A methionine on one of the target's strands lay at the heart of the binding site, its flexible, sulfur-bearing side chain offering a surface for aromatic and aliphatic groups alike. The target was a Gfo/Idh/MocA-like oxidoreductase N-terminal domain-containing protein from Mesangiospermae, possibly a single domain of it, with the sequence: MSPPPPIRFGVIGCADIARKVSRAISLSPHATLYAVGSRSLSKAQTFAKSNNFPDDAKVYGSYEELLDDPNVDAVYVPLPTSLHLRWAVIAAKKGKHVLLEKPVALSAVEFDEIVVACESSGVQLMDGTMWMHHPRTSFMKEFLSDANRFGQLKSVCI

The starting design was a 63-residue minibinder: SNKLQVYIIFILIKILLYFMMINDDDDDDDDDDDDADDKLIELAKFLRKTYNFAMEIIEKANQ

The predicted pose of the binder on its target:
């Protein structure tokens, strides 16, 4: 029947690394740059414009306003690691899937708390490190190494 | 729930990020940045086709 709707991403924080991640989201199949939030509304507005967010993207002056938007499906969290526990747990309890910037947590205890919150809320958690060890990741590494598809990729791997 | 879809999409986003990161290691702004962007666009097109095919297979398996 109808294909599933695209995953609508919210970016909570206007960090430099979020520029590349925003571009990756915009290029990804079935994902959209739906919203961006910052503690400063003007910073969020500038970030959306500078990074080619869609004209109808939502711009919020707080993280909680973004997380209260029922149309946000998933969030990318480029905040300092010391804030990951707080905001990942809030996002998970509001039903948002969570993509955390590395490193995921300050300690194993904080990491376990994030995982428990996501599992008990039924949402997906991912960070930059975990997918590299998944069996399907080995397939993706071979895929990226196919020089015939992508021309010459320099020093591809890992 | 849509956890499987989201899991796949997270992986595809990280593949695109990885590609962007390894091309930034050259860090030479005056040489063929257009060529790197073209390769990124080609990768994105391929990932879209792969995603569509995978989701068709998953949908048929669930019937």
């Amino acid at each position: 029947m109808s294909p599933p709707p695209p995953i609508r991403f919210g970016v909570i924080g206007c960090a430099d690394i979020a520029r590349k991640v925003s571009r990756a989201i915009s290029l990804s199949p079935h994902a959209t740059l739906y919203a961006v939030g910052s503690r400063s509304l003007s910073k969020a507005q500038t970030f959306a414009k500078s990074n080619n967010f869609p004209d109808d993207a939502k711009v919020y002056g707080s993280y909680e306003e973004l997380l209260d938007d029922p149309n946000v499906d998933a969030v990318y969290v480029p905040l300092p690691t010391s804030l990951h526990l707080r905001w990942a747990v809030i996002a998970a309890k509001k039903g948002k899937h969570v993509l955390l910037e590395k490193p995921v947590a300050l300690s194993a205890v904080e990491f376990d708390e994030i995982v428990v919150a996501c599992e008990s809320s039924g949402v997906q958690l991912m960070d930059g490190t975990m997918w590299m060890h998944h069996p399907r990741t080995s397939f993706m590494k071979e895929f990226l190494s196919d020089a015939n598809r992508f021309g010459q990729l320099k020093s591809v791997c890992i | 729930s849509n956890k499987l879809q989201v899991y796949i999409i997270f992986i595809l986003i990280k593949i695109l990020l990885y590609f962007m990161m390894i091309n930034d290691d050259d860090d030479d702004d005056d040489d063929d940045d257009d060529d790197a962007d073209d390769k990124l666009i080609e990768l994105a097109k391929f990932l879209r086709k792969t995603y569509n095919f995978a989701m068709e297979i998953i949908e048929k398996a669930n019937q």

All complexes described here were modeled, and the binding outcomes drawn from them were predictions rather than measurements. The binder's first helix formed most of the starting interface, setting its Phe10 among target residues that included Phe9, Leu99 and that methionine, Met126. An acidic loop led into a second helix. Each mutant was compared with its parent, the best design up to that point.

Y7L+Y18M+F19I was predicted to be deleterious. Binder Tyr7 had lain against target Gln124, Met126 and Arg136 and hydrogen-bonded to His134, whereas leucine reached only Gln124. Binder positions 18 and 19 also gave up target Leu144 and Leu153 for glancing contacts. The loss of aromatic surface probably mattered, although no single mutation could be blamed.

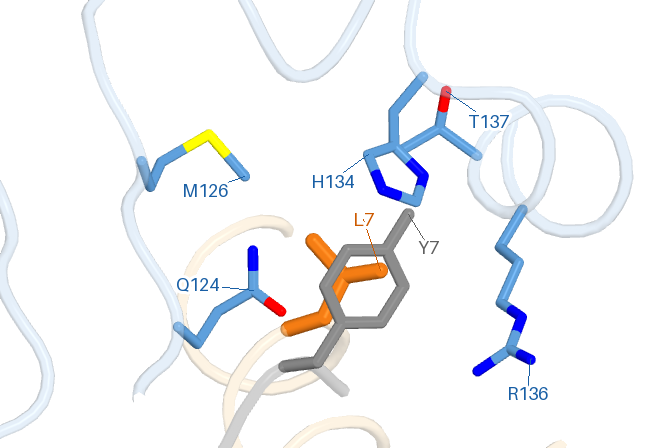
Y7L, with the old side chain in gray, the new one in orange, and target Gln124, Met126, His134 and Arg136 in blue. In every panel, a dashed line is a polar contact in that particular model; some don't hold up in repeat predictions, and the text doesn't count them.

The prediction for M20L+K39E+E59K was also deleterious. Binder Leu20 met target Arg23 and Ala24 just as methionine had, and the charge reversals removed only marginal contacts. The cost may have arisen elsewhere, as binder Phe46 and Leu47 left target Phe143 and binder Ile15 left target Met140.

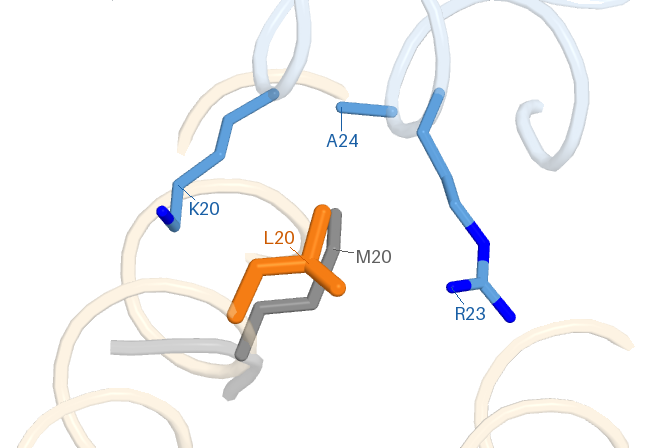
M20L beside target Lys20, Arg23 and Ala24.

K14W+D26W+L40I was predicted to be deleterious. At binder position 14, tryptophan added packing against target Leu99 and Trp131 but lost the lysine's hydrogen bond to the backbone of target Asp127, perhaps a poor exchange. Binder Trp26 found no stable partner, and Ile40 preserved the contact with target Leu27.

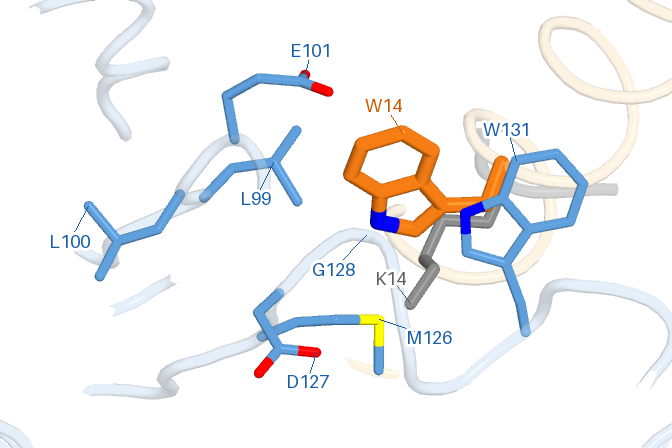
K14W among target Leu99, Met126, Asp127 and Trp131.

Modeling classed L17W+K39I+F46M as deleterious. Binder Leu17 had rested on Lys20, Val21 and Ala24 of a target helix, and tryptophan, despite its size, lost Ala24. A large ring may have fitted poorly there, but binder Met46 also failed to keep the phenylalanine's contact with target Phe143.

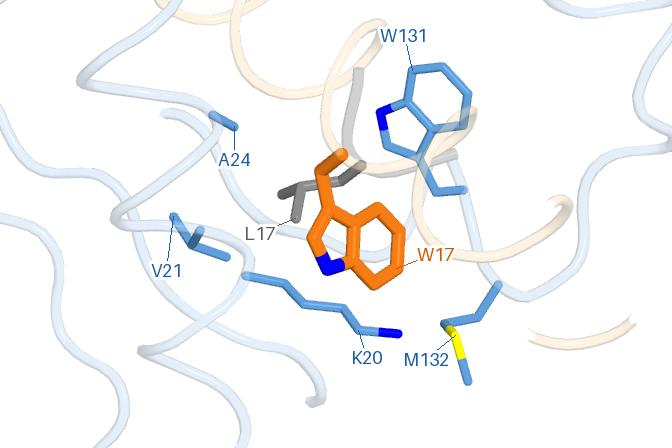
L17W with target Lys20, Val21, Ala24 and Trp131.

L12I+M21I+E56A was predicted to be beneficial, and this mutant became the parent. Binder Ile12 covered target Ser28 as well as Pro29, where leucine had met only the proline. Binder Ile21 grazed target Ile17 and Lys20 from a previously unengaged position, while position 56 stayed out of contact. Compact, branched side chains may have suited these surfaces, even though binder Gln5 lost its contacts with target Pro4 and Pro5.

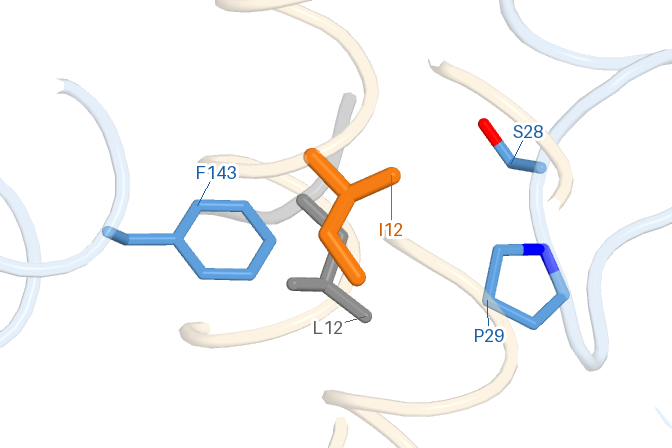
L12I near target Ser28, Pro29 and Phe143.

N2A+I13V+L47E was predicted to be strongly deleterious, and the binder could no longer be placed reliably. In the parent, binder Asn2 had hydrogen-bonded to target His97, Ile13 had packed against target Phe9 and Ile25, and Leu47 had brushed target Pro29. A lost hydrogen bond, looser hydrophobic packing or the new charge could each have contributed.

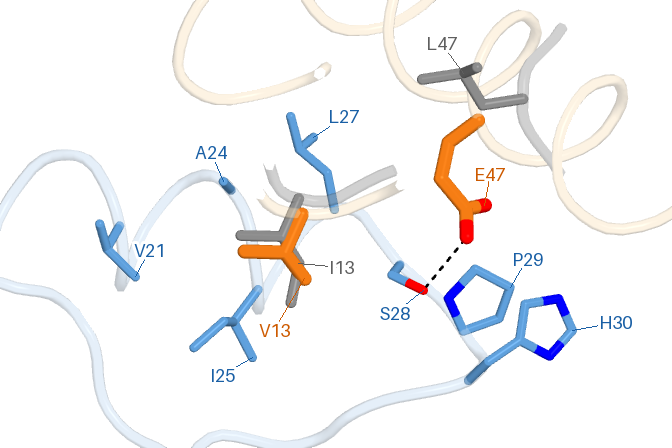
I13V and L47E with target Ala24, Ile25, Leu27 and Pro29.

For K3V+I13H+L17T, the predicted effect was severely deleterious, again without a dependable complex. Binder Lys3 had stretched along target Gly122, Val123 and Gln124, a span probably beyond valine. The other mutations put polar groups where the binder had faced target Phe9, Ile25 and Val21, whose side chains offer no hydrogen-bonding partners.

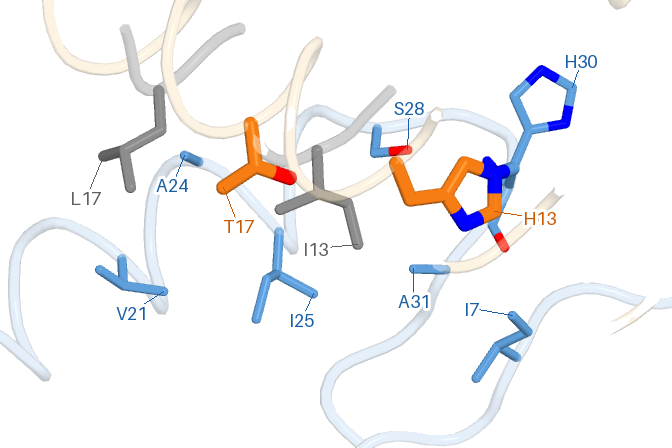
I13H and L17T with target Val21, Ala24, Ile25 and Ser28.

I11F+I22F+L47H was predicted to be strongly deleterious and left the binding mode uncertain. Binder Ile11 had leaned on target Met140, whereas Ile22 and Leu47 had made little or no contact. A ring at position 11 might have crowded the interface, or histidine might have disturbed packing between the binder's own helices.

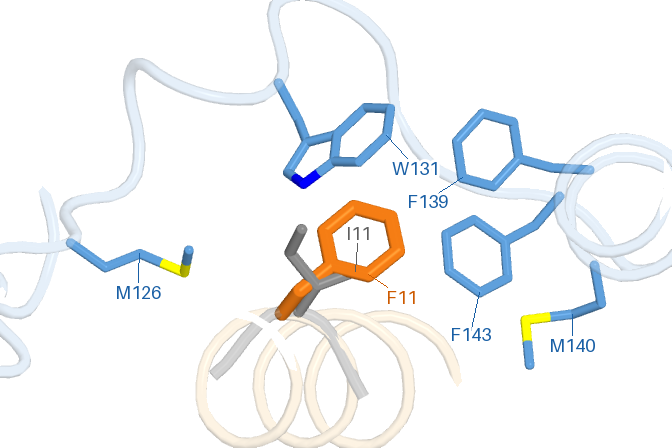
I11F among target Met126, Trp131, Met140 and Phe143.

K3E+A36D+I41V had a deleterious predicted effect. Binder Glu3 kept target Gln124 but lost the lysine's contacts with Gly122 and Val123, and as the binder shifted, its Phe10 also left Gln124. Positions 36 and 41 had contributed little directly, which suggested that lysine's reach or charge was useful at position 3.

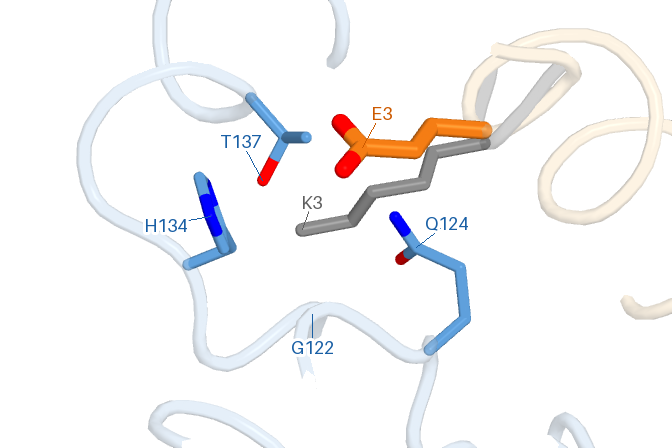
K3E near target Gly122 and Gln124, with the old binder superimposed on the new pose.

D24E+A36E+L43Q was predicted to be deleterious. Binder Glu24 retained the salt bridge to target Lys20 without the aspartate's packing, and position 43 moved from target Ala147 to Met132. The repositioned binder gained a salt bridge from its Lys14 to target Asp127 but lost contacts with target Phe9, Pro29 and Ala24. New polar interactions apparently did not repay the lost nonpolar ones.

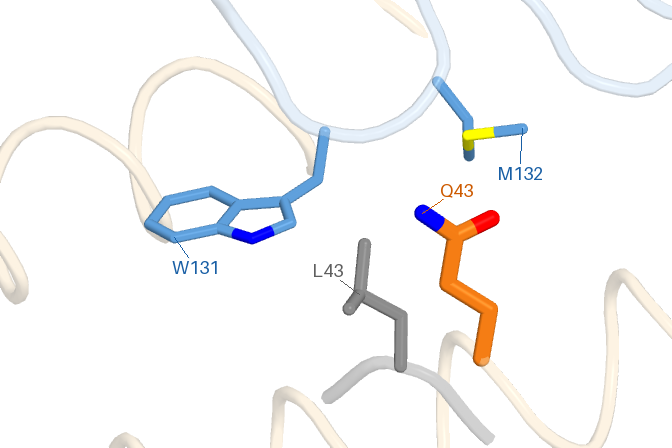
L43Q near target Trp131 and Met132, with the old binder overlaid on the new pose.

The computed effect of D35Q+L40E+L47A was deleterious. Binder Glu40 stayed on target Leu27 and formed a salt bridge with target Arg23, but binder Asp37 lost its own bridge to that arginine. One ion pair thus seemed merely to replace another, while the binder shifted and its Lys14 lost the backbone hydrogen bond to target Asp127.

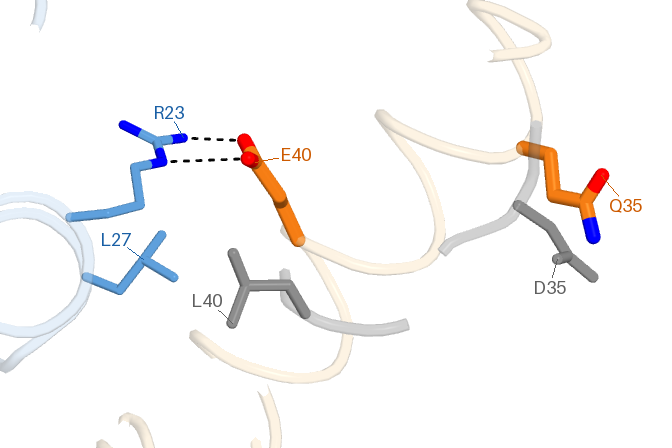
L40E and D35Q with target Arg23 and Leu27, the old binder laid over the new pose.

I15M+L16M+D35E was predicted to be deleterious. Binder Met15 kept target Met140 and exchanged Leu144 for Trp131, while binder Met16 added target Ser28 to Ala24 and Leu27. These contacts did not explain the outcome, although ordering flexible methionines generally carries an entropic cost.

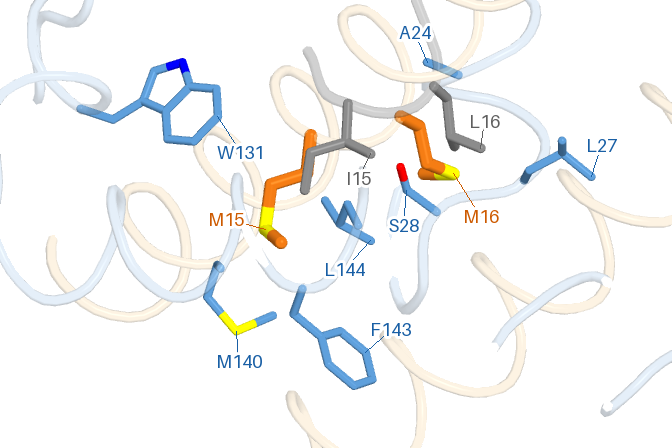
L16M and I15M with target Ala24, Leu27, Ser28, Trp131 and Met140.

With I12Y+K39A+T50I, the prediction was deleterious. Binder Tyr12 held target Pro29 but not Ser28, position 50 lost target Phe143, and the binder settled differently. The larger ring may have followed this target loop less closely than isoleucine had.

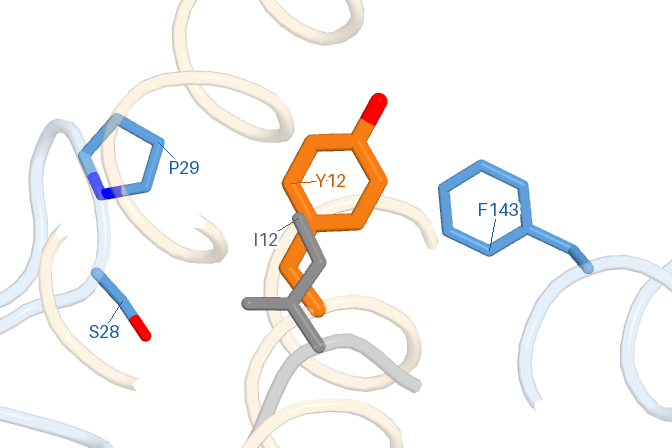
I12Y beside target Ser28, Pro29 and Phe143.

Y7R+K39E+E42D was predicted to be deleterious. Binder Arg7 retained the tyrosine's contacts with target Gln124 and Met126, and neither new acidic residue engaged the target. The binder moved, however, separating its Asn2 from target His97 and its Lys3 from target Val123, so a loosened N-terminus was a plausible cause.

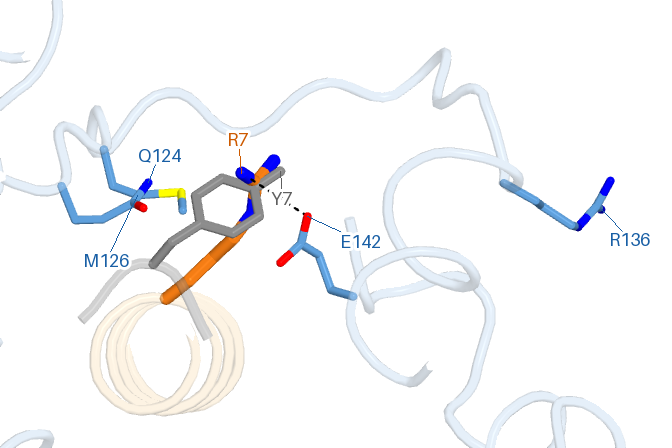
Y7R with target Gln124, Met126, Arg136 and Glu142.

The predicted effect of I9L+L17A+D37E was beneficial, and all three mutations passed into the new parent. Binder Leu9 kept target Ile7 and traded Phe9 and His30 for Pro29. Binder Ala17 retained target Val21 but released Lys20, while Glu37 preserved the salt bridge to target Arg23. In the shifted complex, binder Ile21 packed properly against target Ile17 and Lys20. The smaller residue at position 17 may have let the helices approach, but no mutant isolated its effect.

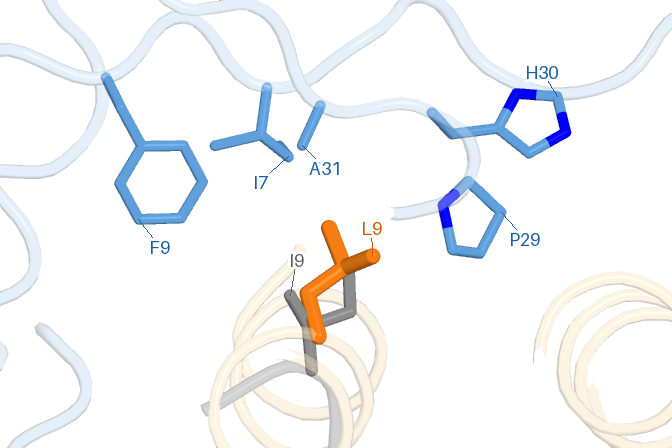
I9L among target Ile7, Phe9, Pro29 and His30.

Y7G+I21V+M55L was predicted to be deleterious. Binder Gly7 scarcely reached target Gln124 and Met126, which tyrosine had covered, and binder Ile11 also lost Met126. Binder Val21 gave up target Ile17, although Leu55 gained packing on target Pro4. Both the reduced side-chain surface and glycine's poor helix propensity could have contributed.

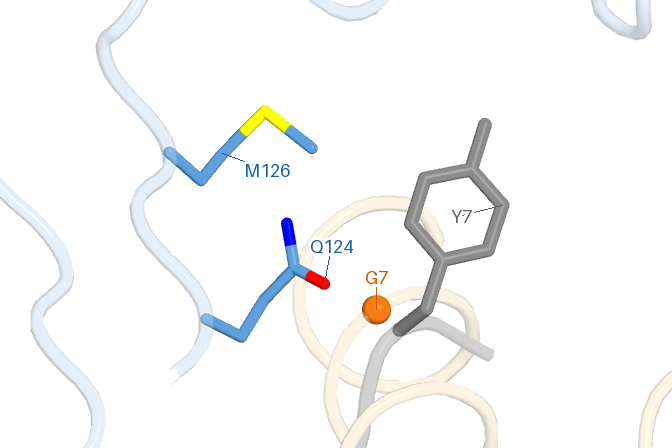
Y7G opposite target Gln124 and Met126.

V6A+I22E+F46E was predicted to be roughly neutral, and the parent was retained. Binder Ala6 kept target His97 but lost Ile7 and Gln124, and position 46 released target Gly151 and Leu153. A shift brought binder Asn2 onto target Ile7, Lys3 onto target His97, and Gln5 into a hydrogen bond with the backbone of target Pro5, possibly offsetting those losses.

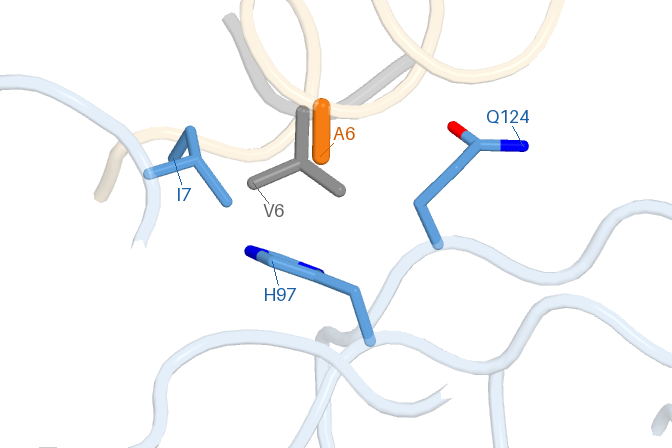
V6A with target Ile7, His97 and Gln124.

Modeling found Y7F+D26G+T50V essentially neutral, so it was not carried forward. Binder Phe7 covered target Gln124 and Met126 as tyrosine had, and positions 26 and 50 had no lasting contact before or after. In this parent, the tyrosine hydroxyl appeared dispensable.

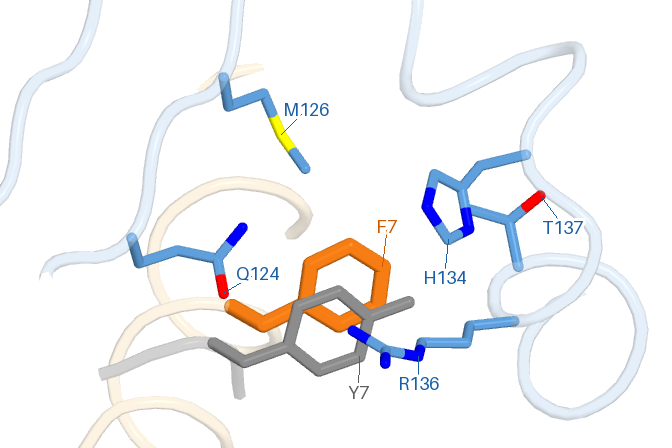
Y7F with target Gln124, Met126, His134 and Arg136.

F10I+I13L+Y51Q was predicted to be strongly deleterious, yielding no trustworthy placement. Binder Phe10 had filled a pocket formed by target Phe9, Ala74, His97, Val98, Leu99, Gln124 and Met126. Binder Ile13 had met target Phe9, Ala24 and Ile25, and Tyr51 had covered target Pro29 and His30. Removing the pocket's ring was a likely cause, though inseparable from the other two mutations.

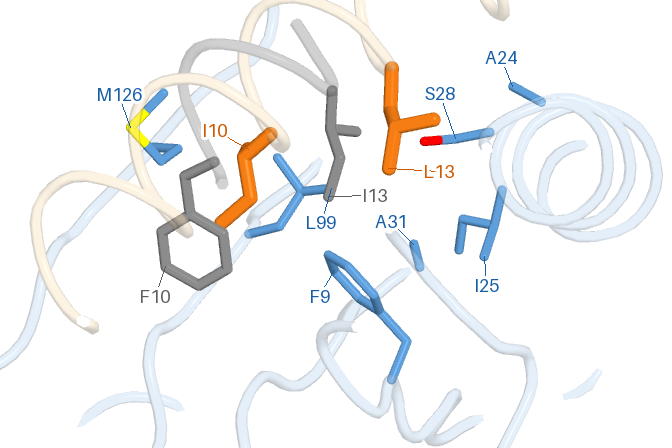
F10I and I13L among target Phe9, Ala24, Ile25, Leu99 and Met126.

The best design overall combined L12I+M21I+E56A with I9L+L17A+D37E. It was predicted to bind far better than the starting design, through a confidently modeled interface, and had the sequence: SNKLQVYILFIIIKILAYFMIINDDDDDDDDDDDDAEDKLIELAKFLRKTYNFAMAIIEKANQ

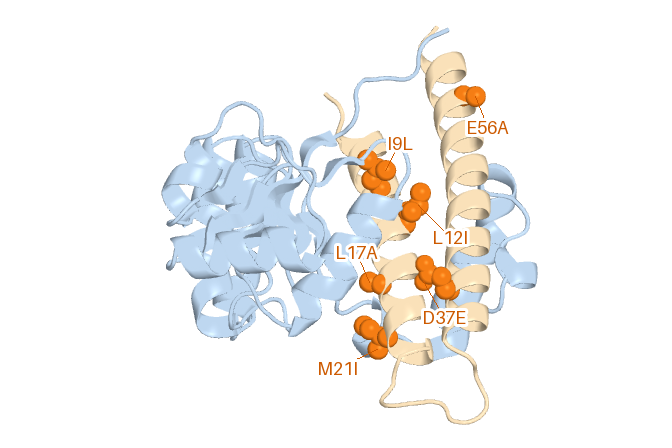
The whole final complex, with the target in pale blue, the binder in pale orange and the side chains that differ from the start as orange spheres.

Taken together, the predictions favored a binder whose first helix presented a hydrophobic face, with Phe10 in the pocket on the target's strands and Ile13 against target Phe9 and Ile25. Every mutant that altered Ile13 fared very poorly, although each carried other mutations. Nearby, they favored an aromatic residue at binder position 7 over target Gln124 and Met126, and lysine at binder positions 3 and 14. The preferred combination also placed aliphatic residues at binder positions 9 and 12 by target Pro29, with a small residue at 17 and isoleucine at 21 along the target helix bearing Lys20 and Arg23. Acidic residues at binder positions 24 and 37 paired with those two charges, while binder Leu40 and Tyr51 covered target Leu27, Pro29 and His30.

The predictions went against mutants with polar residues at binder positions 13, 17 or 47, bulky aromatics at 11, 12, 14 or 17, or no ring at 7 or 10. Added contacts alone did not ensure a predicted gain, and new salt bridges were not favored when they came at the expense of existing packing or ion pairs.